# A nanobody against the Spo0A C-terminal domain

The target is a sporulation initiation factor Spo0A C-terminal domain-containing protein from Eubacteriales.

Target sequence: MSYECDYDTRIESIVANQLISIGVPPHLKGFIYLRDAIILMAHNHELFANATTRLYHVIAHHYAINASMVERSMRNAIRITFERSPSPVKAELFSTLLDPGRDRPTNAMFIATVAQQARYGL

Starting nanobody, numbered sequentially along the chain: QVQLVESGGGSVQAGGSLRLSCAASGYTRPLYLIGWFRQAPGKEREGVAALKKLYGRYYYADSVKGRFTVSLDNAKNTVYLQMNSLKPEDTALYYCAATLEYSLGPLRPGSYEYWGQGTQVTVSA

Backbone model:
């Protein structure tokens, strides 16, 4: 097994584990789309940084659905996640990033935060 | 039902090249992972190369890195394995494999749901 295979596997495992630890329900379509978006950004940071719309289109073409469905599914998964009881991981990753009075991150903020952690091991 | 058909196997002298093809059909959802495996007599099946299509990521066993290349022809739904600088140790039955399901281990046989029948590659000294 090559070094790059081990590296990619570690990043993807971190992403999957972080989504579960944050509390994203794994049965939601948004879980799948968030996972893919985060992995895409972690592997191709320069291409996808500040380009969340590009993530929607890449994922939408893969699943043969429209980009608005990808966006809404992600947003719904995040909403459900942040309406649930706090988790230590959720608080650690997002409590200092949210403006006062906000109850959840945007899709872009969520994806970027988890991708950065997966790349750098926070 | 996903069907995988390999072709392009044969005999070649050491230092030679072969190109294997894997034609995939019968899937109703996007393939997640497409890979090449090989099994020599008396040995366990081992991962050779793989592609995670959505992410555009390619994976190679250390033993073939720099000599083998995976490529994809989306128009033909065909994955290729270009094998250069072949060695006698590369002699094996080569399998194409695929799965629709997310998996972390692209070179692990257990990650794959569907398998072809195999194509023989023989490299003589």
């Amino acid at each position: 097994m090559s070094y790059e295979c081990d590296y990619d596997t570690r990043i993807e495992s971190i992403v999957a584990n972080q989504l579960i630890s944050i509390g994203v329900p794994p049965h939601l379509k948004g879980f799948i789309y968030l996972r893919d978006a985060i992995i895409l950004m972690a592997h191709n940071h320069e291409l996808f940084a500040n380009a969340t719309t590009r993530l929607y289109h890449v994922i939408a073409h893969h699943y043969a659905i429209n980009a608005s469905m990808v966006e809404r599914s992600m947003r719904n998964a995040i909403r459900i996640t942040f309406e649930r009881s706090p988790s230590p991981v959720k608080a650690e990753l997002f409590s200092t990033l949210l403006d006062p009075g906000r109850d959840r991150p945007t899709n872009a903020m969520f994806i970027a935060t988890v991708a950065q952690q997966a790349r750098y091991g926070l | 039902q996903v069907q995988l058909v390999e072709s392009g196997g044969g005999s070649v002298q050491a230092g030679g090249s072969l190109r294997l093809s894997c034609a995939a059909s019968g899937y109703t959802r996007p393939l997640y992972l497409i890979g090449w495996f090989r099994q020599a007599p008396g040995k366990e099946r081992e991962g050779v190369a793989a592609l995670k299509k959505l992410y555009g990521r390619y994976y190679y066993a250390d033993s073939v890195k720099g000599r083998f290349t995976v490529s994809l022809d989306n128009a033909k739904n065909t994955v290729y394995l270009q094998m250069n600088s072949l060695k006698p140790e590369d002699t094996a039955l080569y399998y194409c494999a695929a799965t629709l399901e997310y998996s972390l281990g692209p070179l692990r046989p257990g990650s794959y749901e569907y398998w072809g029948q195999g194509t023989q590659v023989t490299v003589s000294a």

Every structure and binding outcome here comes from computational prediction, and none has been measured.

## CDR2 and CDR3 against the target's helices

Consider Leu54Ile, Tyr55Ser, Arg57His and Leu104Pro, made together in the nanobody. Relative to the starting design, our running best, predicted affinity is sharply lowered. Originally, Leu54 rests against target Asp36 and His62, while Tyr55 hydrogen-bonds to Asp36 and covers target Ile39 and Leu40. Arg57 forms a salt bridge with target Asp8, and the Leu104 backbone hydrogen-bonds to target Thr9. The variant cannot be placed reliably. Serine's short reach and proline's missing amide hydrogen are both suspects, but this step cannot separate the swaps.

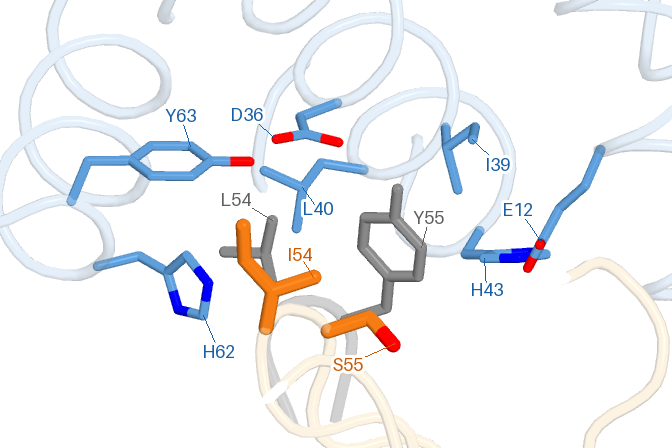
Tyr55Ser and Leu54Ile are laid onto the earlier pose near target Asp36, Ile39, Leu40 and His62, with old side chains gray, new ones orange and target residues blue. Here and below, any dashes link polar atoms that lie close in one sampled model; the description keeps to bonds found in a majority of the models.

When Leu54Gln is modelled alone, the complex is strongly destabilized. Leucine's fit against target Asp36 and His62 gives way to an uncertain binding mode. Although those partners are polar, my reading is that they offer a packing surface, where an amide would shed water without gaining good hydrogen bonds.

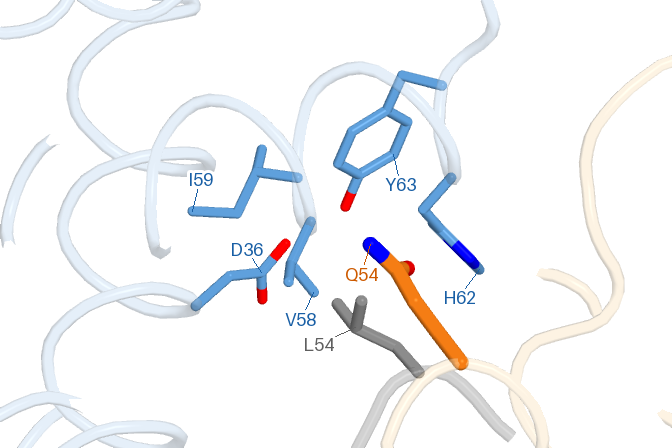
Leu54Gln is overlaid on the earlier pose beside target Asp36, Val58 and His62.

The sequence containing Tyr102Asp is predicted to bind far more loosely. This CDR3 tyrosine hydrogen-bonds to target Glu12 and leans on target Arg35, whereas the aspartate variant has no dependable placement. Removing the ring probably costs packing, and a carboxylate near Glu12 may add repulsion.

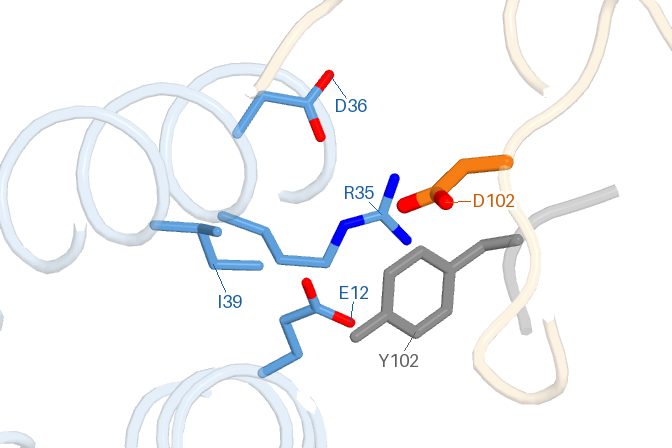
Tyr102Asp is shown with target Glu12, Arg35, Asp36 and Ile39.

Now consider Leu54Phe. Computed affinity falls far below that of the running best. No trustworthy geometry replaces leucine's contacts with target Asp36 and His62. Hydrophobicity alone seems insufficient here, perhaps because a broad, rigid ring cannot fit where the smaller branched chain does.

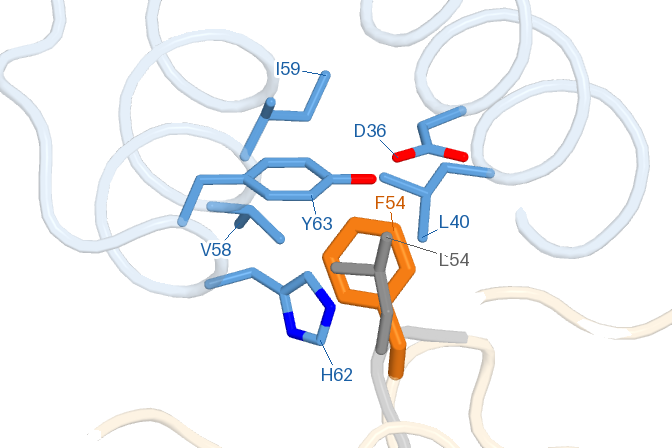
Leu54Phe appears among target Asp36, Leu40, Val58 and His62.

When Lys52Asn and Arg57Asn are modelled together, the complex is destabilized. In the running best, Lys52 forms a salt bridge with target Glu12, as Arg57 does with target Asp8. The variant's contacts are uncertain, but short, neutral asparagine cannot supply either ion pair. Which swap matters more is unresolved.

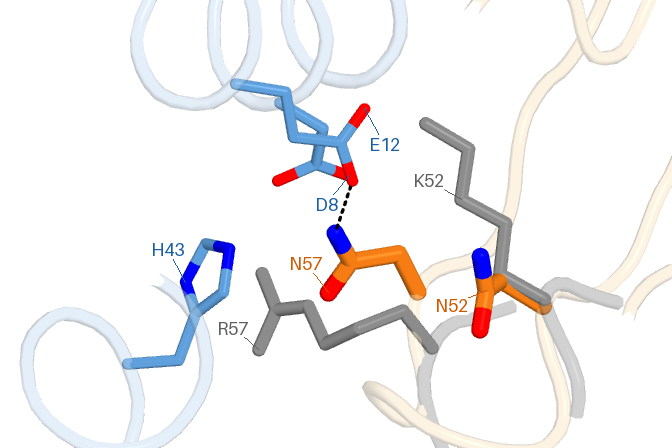
Arg57Asn and Lys52Asn are drawn with target Asp8, Glu12 and His43.

The sequence containing Tyr55Leu is expected to bind much more loosely. Tyrosine combines a hydrogen bond to target Asp36 with packing on target Ile39 and Leu40. Leucine has neither the hydroxyl nor the flat ring, which may explain why no convincing complex emerges.

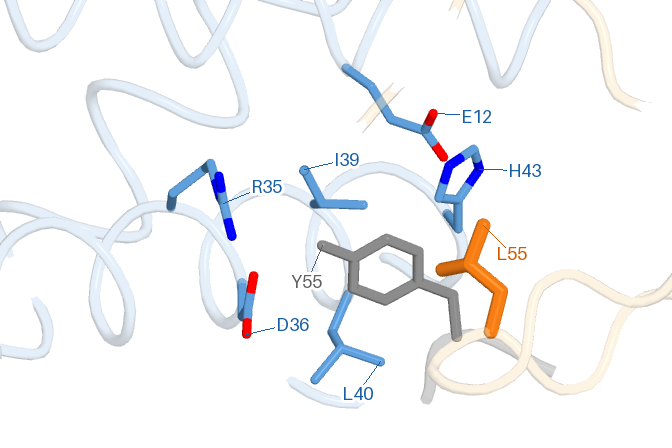
Tyr55Leu is shown beside target Asp36, Ile39 and Leu40.

Take Leu54Arg, Arg57Ile, Tyr102Phe and Pro106Leu as one step. Predicted affinity is greatly lowered. The swaps put a charge at leucine's packing site, remove the groups that bond to target Asp8 and Glu12 from positions 57 and 102, and replace the proline lying on target Cys5. The new interface is unresolved, and no single swap can be blamed.

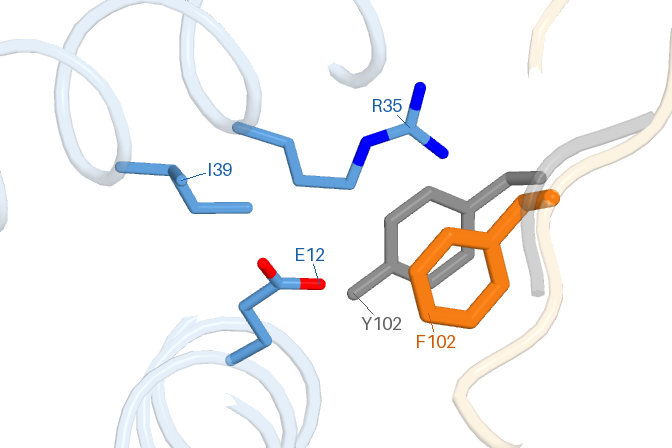
Tyr102Phe is superimposed on the earlier pose near target Glu12, Arg35 and Ile39.

## CDR1 and CDR2 around target His62

When Pro30Glu, Tyr32Trp, Leu54Arg and Pro106Gly are modelled, the complex is strongly destabilized. Beforehand, Pro30 and Leu54 both sit against target His62, Tyr32 grazes target Glu12, and Pro106 meets target Cys5. Afterwards there is no reliable pose to inspect. Burying charged side chains beside His62 could be costly, though the other swaps may contribute.

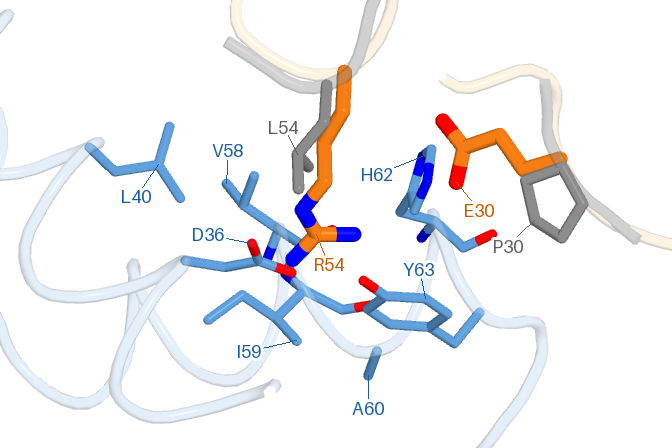
Leu54Arg and Pro30Glu are laid onto the earlier pose near target Asp36, His62 and Tyr63.

The sequence containing Leu54Lys and Tyr55Leu is predicted to bind far more loosely. Both original residues contact target Asp36, and one could imagine lysine pairing with that carboxylate, but the model finds no settled arrangement. Tyr55Leu is already very damaging alone, so we learn little about the lysine.

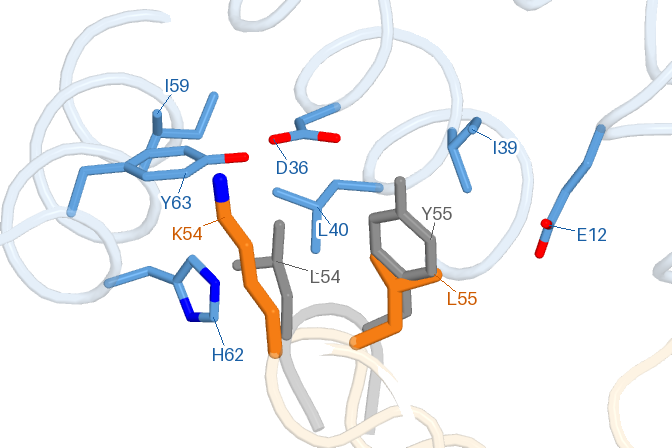
Tyr55Leu and Leu54Lys are overlaid on the earlier pose with target Asp36, Ile39, Leu40 and His62.

Consider Pro30Gly. Predicted affinity is greatly raised, and this becomes the running best. Proline simply rests on target His62, whereas glycine makes a main-chain hydrogen bond to that residue's backbone. Binder Arg29 also gains packing on target Tyr63, and Tyr55 on target Glu12. Proline restricts backbone angles and has no amide hydrogen to donate. Glycine lifts both limits, which probably lets CDR1 settle against the helix.

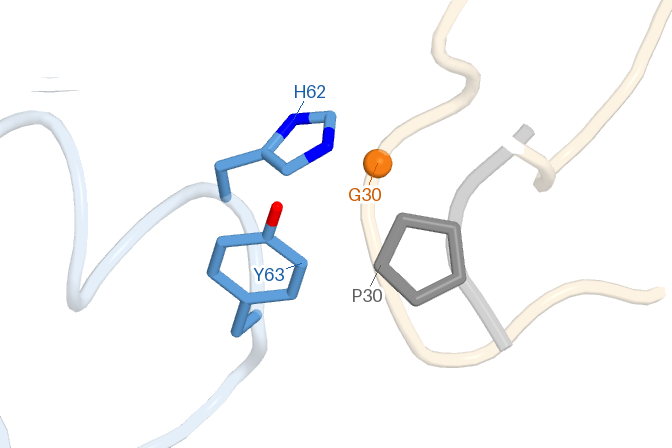
Pro30Gly is shown with target His62 and Tyr63.

## The surface from target Asp8 to His43

When Arg57Leu is modelled on the Gly30 design, the complex is destabilized. Leucine still touches target Asp8 and His43 but cannot keep arginine's salt bridge to Asp8. Elsewhere in the binder, Tyr59 loses its hydrogen bond to Asp8 and Pro106 leaves target Cys5. The cost plausibly comes from these losses going uncompensated.

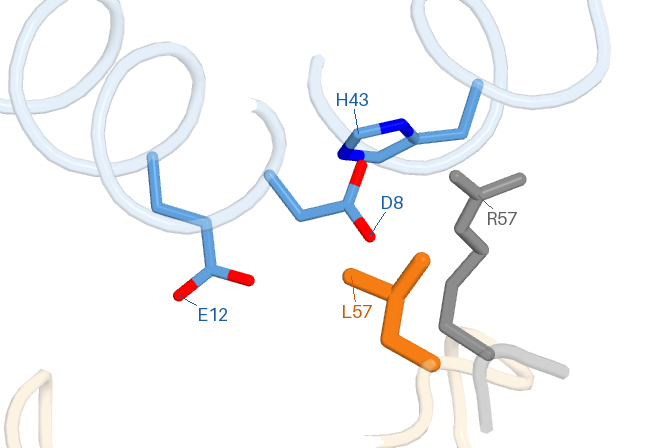
Arg57Leu is drawn beside target Asp8, Glu12 and His43.

The sequence containing Tyr55Leu, Arg57Gln, Tyr59Asn and Ser103Asn is computed to bind much more loosely. In the running best, Arg57 and Tyr59 both engage target Asp8, while Ser103 only brushes target Glu12. The variant's position is too uncertain to describe. Losing the Tyr55 ring and its bond to target Asp36 could be enough, given the earlier single swap.

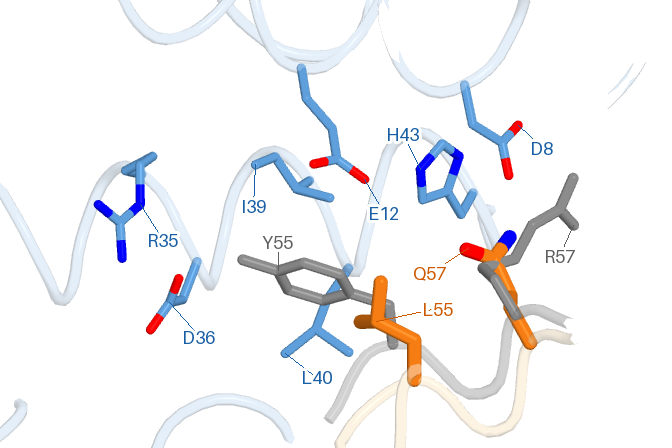
Tyr55Leu and Arg57Gln are placed on the earlier pose near target Asp8, Asp36, Ile39 and His43.

Next consider Arg29Gln, Ile34Leu, Lys53Pro and Tyr102Phe. Predicted affinity is raised, and all four join Gly30 in the running best. Phe102 gives up the hydrogen bond to target Glu12 but packs against it and target Ala16, while retaining the ring's contacts with target Arg35 and Ile39. Gln29 lies on target Tyr63 as arginine did, and Leu54 now also reaches target Val58.

Binder positions 34 and 53 make no lasting contact with the target before or after, so any effect is presumably through the nanobody's own shape. I cannot credit one swap, but the hydroxyl at 102 is evidently dispensable here. Tyr102Phe also appeared in an earlier losing combination, a reminder that a group's result need not apply to each member.

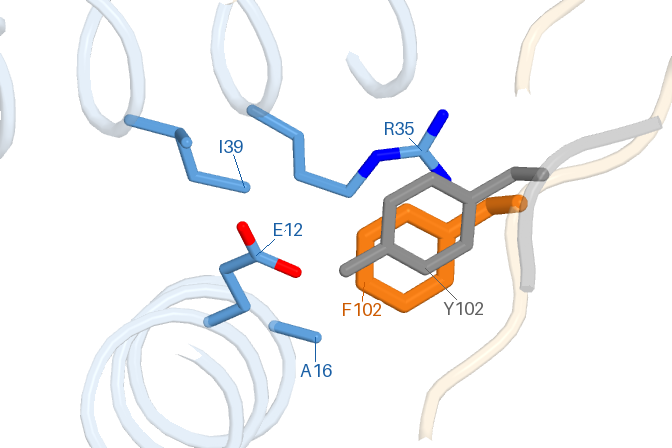
Tyr102Phe appears with target Glu12, Ala16, Arg35 and Ile39.

When Tyr55Met is modelled, the complex is strongly destabilized. Methionine preserves packing on target Asp36, Ile39 and Leu40, but loses the hydrogen bond to Asp36 and the contacts with target Glu12 and His43. Together with the leucine result, this suggests that the site needs more than a greasy side chain, although neither swap separates the value of the ring from that of its hydroxyl.

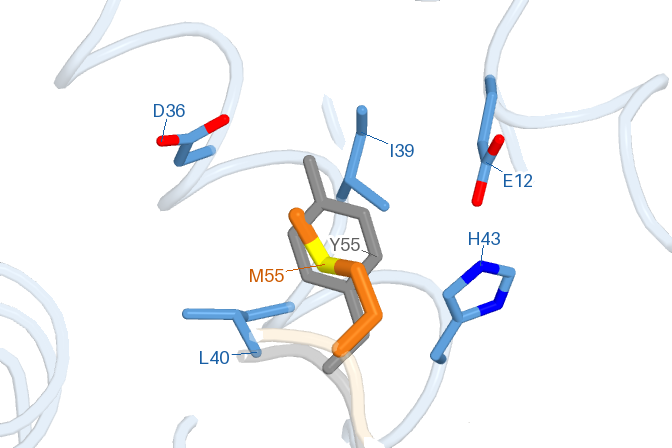
Tyr55Met is shown among target Glu12, Asp36, Ile39, Leu40 and His43.

The sequence containing Arg57Lys and Gly110Ser is predicted to bind more loosely. Lysine keeps both the salt bridge to target Asp8 and the contact with target His43, yet binder Tyr59 loses its hydrogen bond and packing with Asp8. Neither residue at 110 steadily touches the target. Preserving the charge is not enough in this pair, and the disturbance of Tyr59 may be the reason.

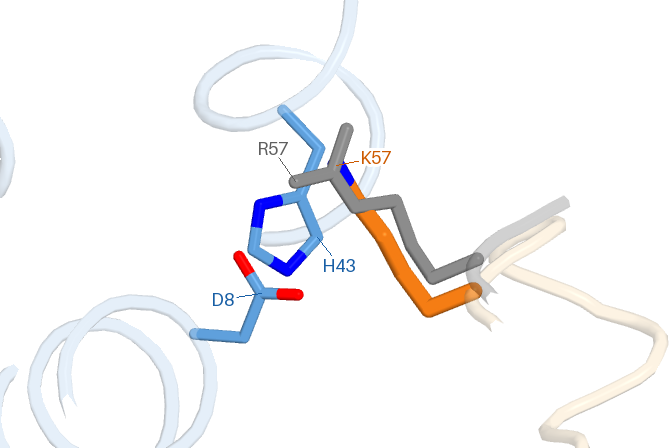
Arg57Lys is drawn with target Asp8 and His43.

## The CDR1 and CDR2 edges of the interface

Consider Leu31Glu. Relative to the running best, computed affinity is sharply lowered. Leucine only skims target His62, and the variant has no credible pose, so the contacts do not explain a loss this large. Repulsion from target Asp36 or a change in CDR1 shape is possible, but both are conjecture.

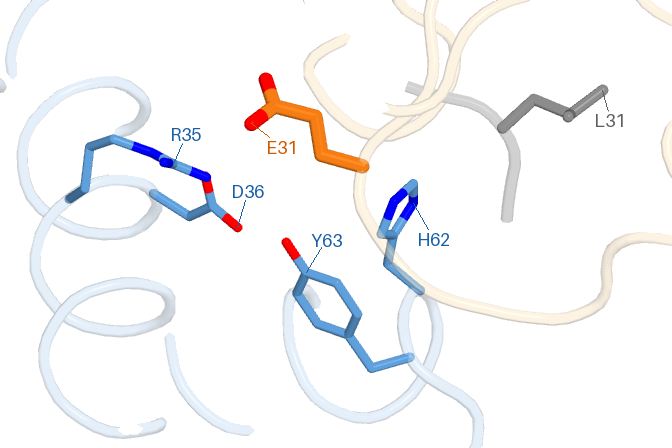
Leu31Glu is overlaid on the earlier pose near target Arg35, Asp36, His62 and Tyr63.

When Tyr32His and Arg57Leu are modelled together, the complex is stabilized, and both swaps enter the running best. His32 lacks tyrosine's glancing contacts with target Glu12 and His62. Leu57 stays against target His43 and gives up the salt bridge to target Asp8. The pose shifts: Tyr59 hydrogen-bonds to Glu12 in place of Asp8 and leaves target Cys5, both Tyr59 and Pro106 meet target Thr9, and Phe102 comes off Glu12.

Arg57Leu alone was unfavorable earlier, so its effect appears to depend on His32, on the swaps adopted in between, or on both. One plausible difference is that Tyr59 now finds a replacement hydrogen-bond partner.

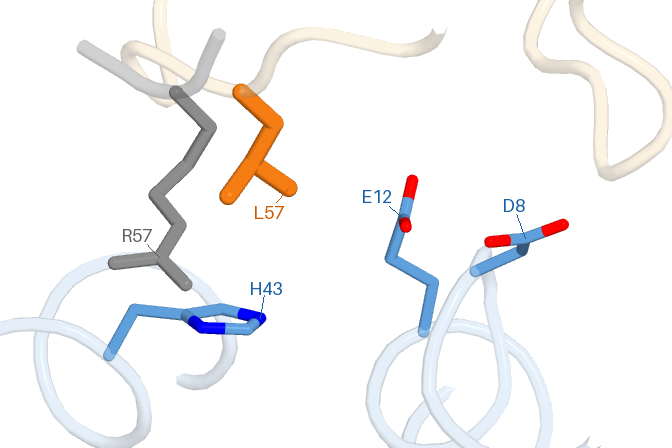
Arg57Leu is shown near target Asp8, Glu12 and His43.

## The interface as a whole

The best design overall carries Arg29Gln, Pro30Gly, Tyr32His, Ile34Leu, Lys53Pro, Arg57Leu and Tyr102Phe. It is predicted to bind far better than the start, with a confidently modelled interface.

Final sequence: QVQLVESGGGSVQAGGSLRLSCAASGYTQGLHLLGWFRQAPGKEREGVAALKPLYGLYYYADSVKGRFTVSLDNAKNTVYLQMNSLKPEDTALYYCAATLEFSLGPLRPGSYEYWGQGTQVTVSA

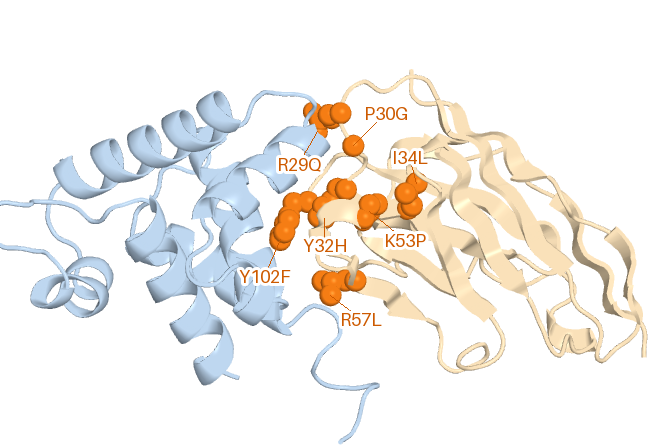
The whole final complex shows the target in pale blue and the binder in pale orange, with side chains that differ from the start as orange spheres.

The predictions favor a CDR2 built around Leu54, fitted against target Asp36, Val58 and His62, and Tyr55, bonded to Asp36 and lying over target Ile39 and Leu40. In CDR1 they favor glycine at 30, whose backbone bonds to His62. It is the only gain isolated by a single swap. Beside it, Gln29 covers target Tyr63.

Target Glu12 is held by a positive charge from Lys52 and a hydrogen bond from Tyr59. In CDR3, the favored design sets an aromatic ring at 102 against target Ala16, Arg35 and Ile39, while the Leu104 backbone and Pro106 ring engage target Thr9. Position 57 depends on context, with arginine preferred in the earlier pose and leucine accommodated in the shifted one.

The predictions argue against polar or bulky aromatic replacements for Leu54, nonaromatic replacements for Tyr55, and acidic residues at binder positions 31 and 102. They also disfavor removing the charges at 52 and 57 together, and changes that leave Tyr59 without a hydrogen-bond partner on the target.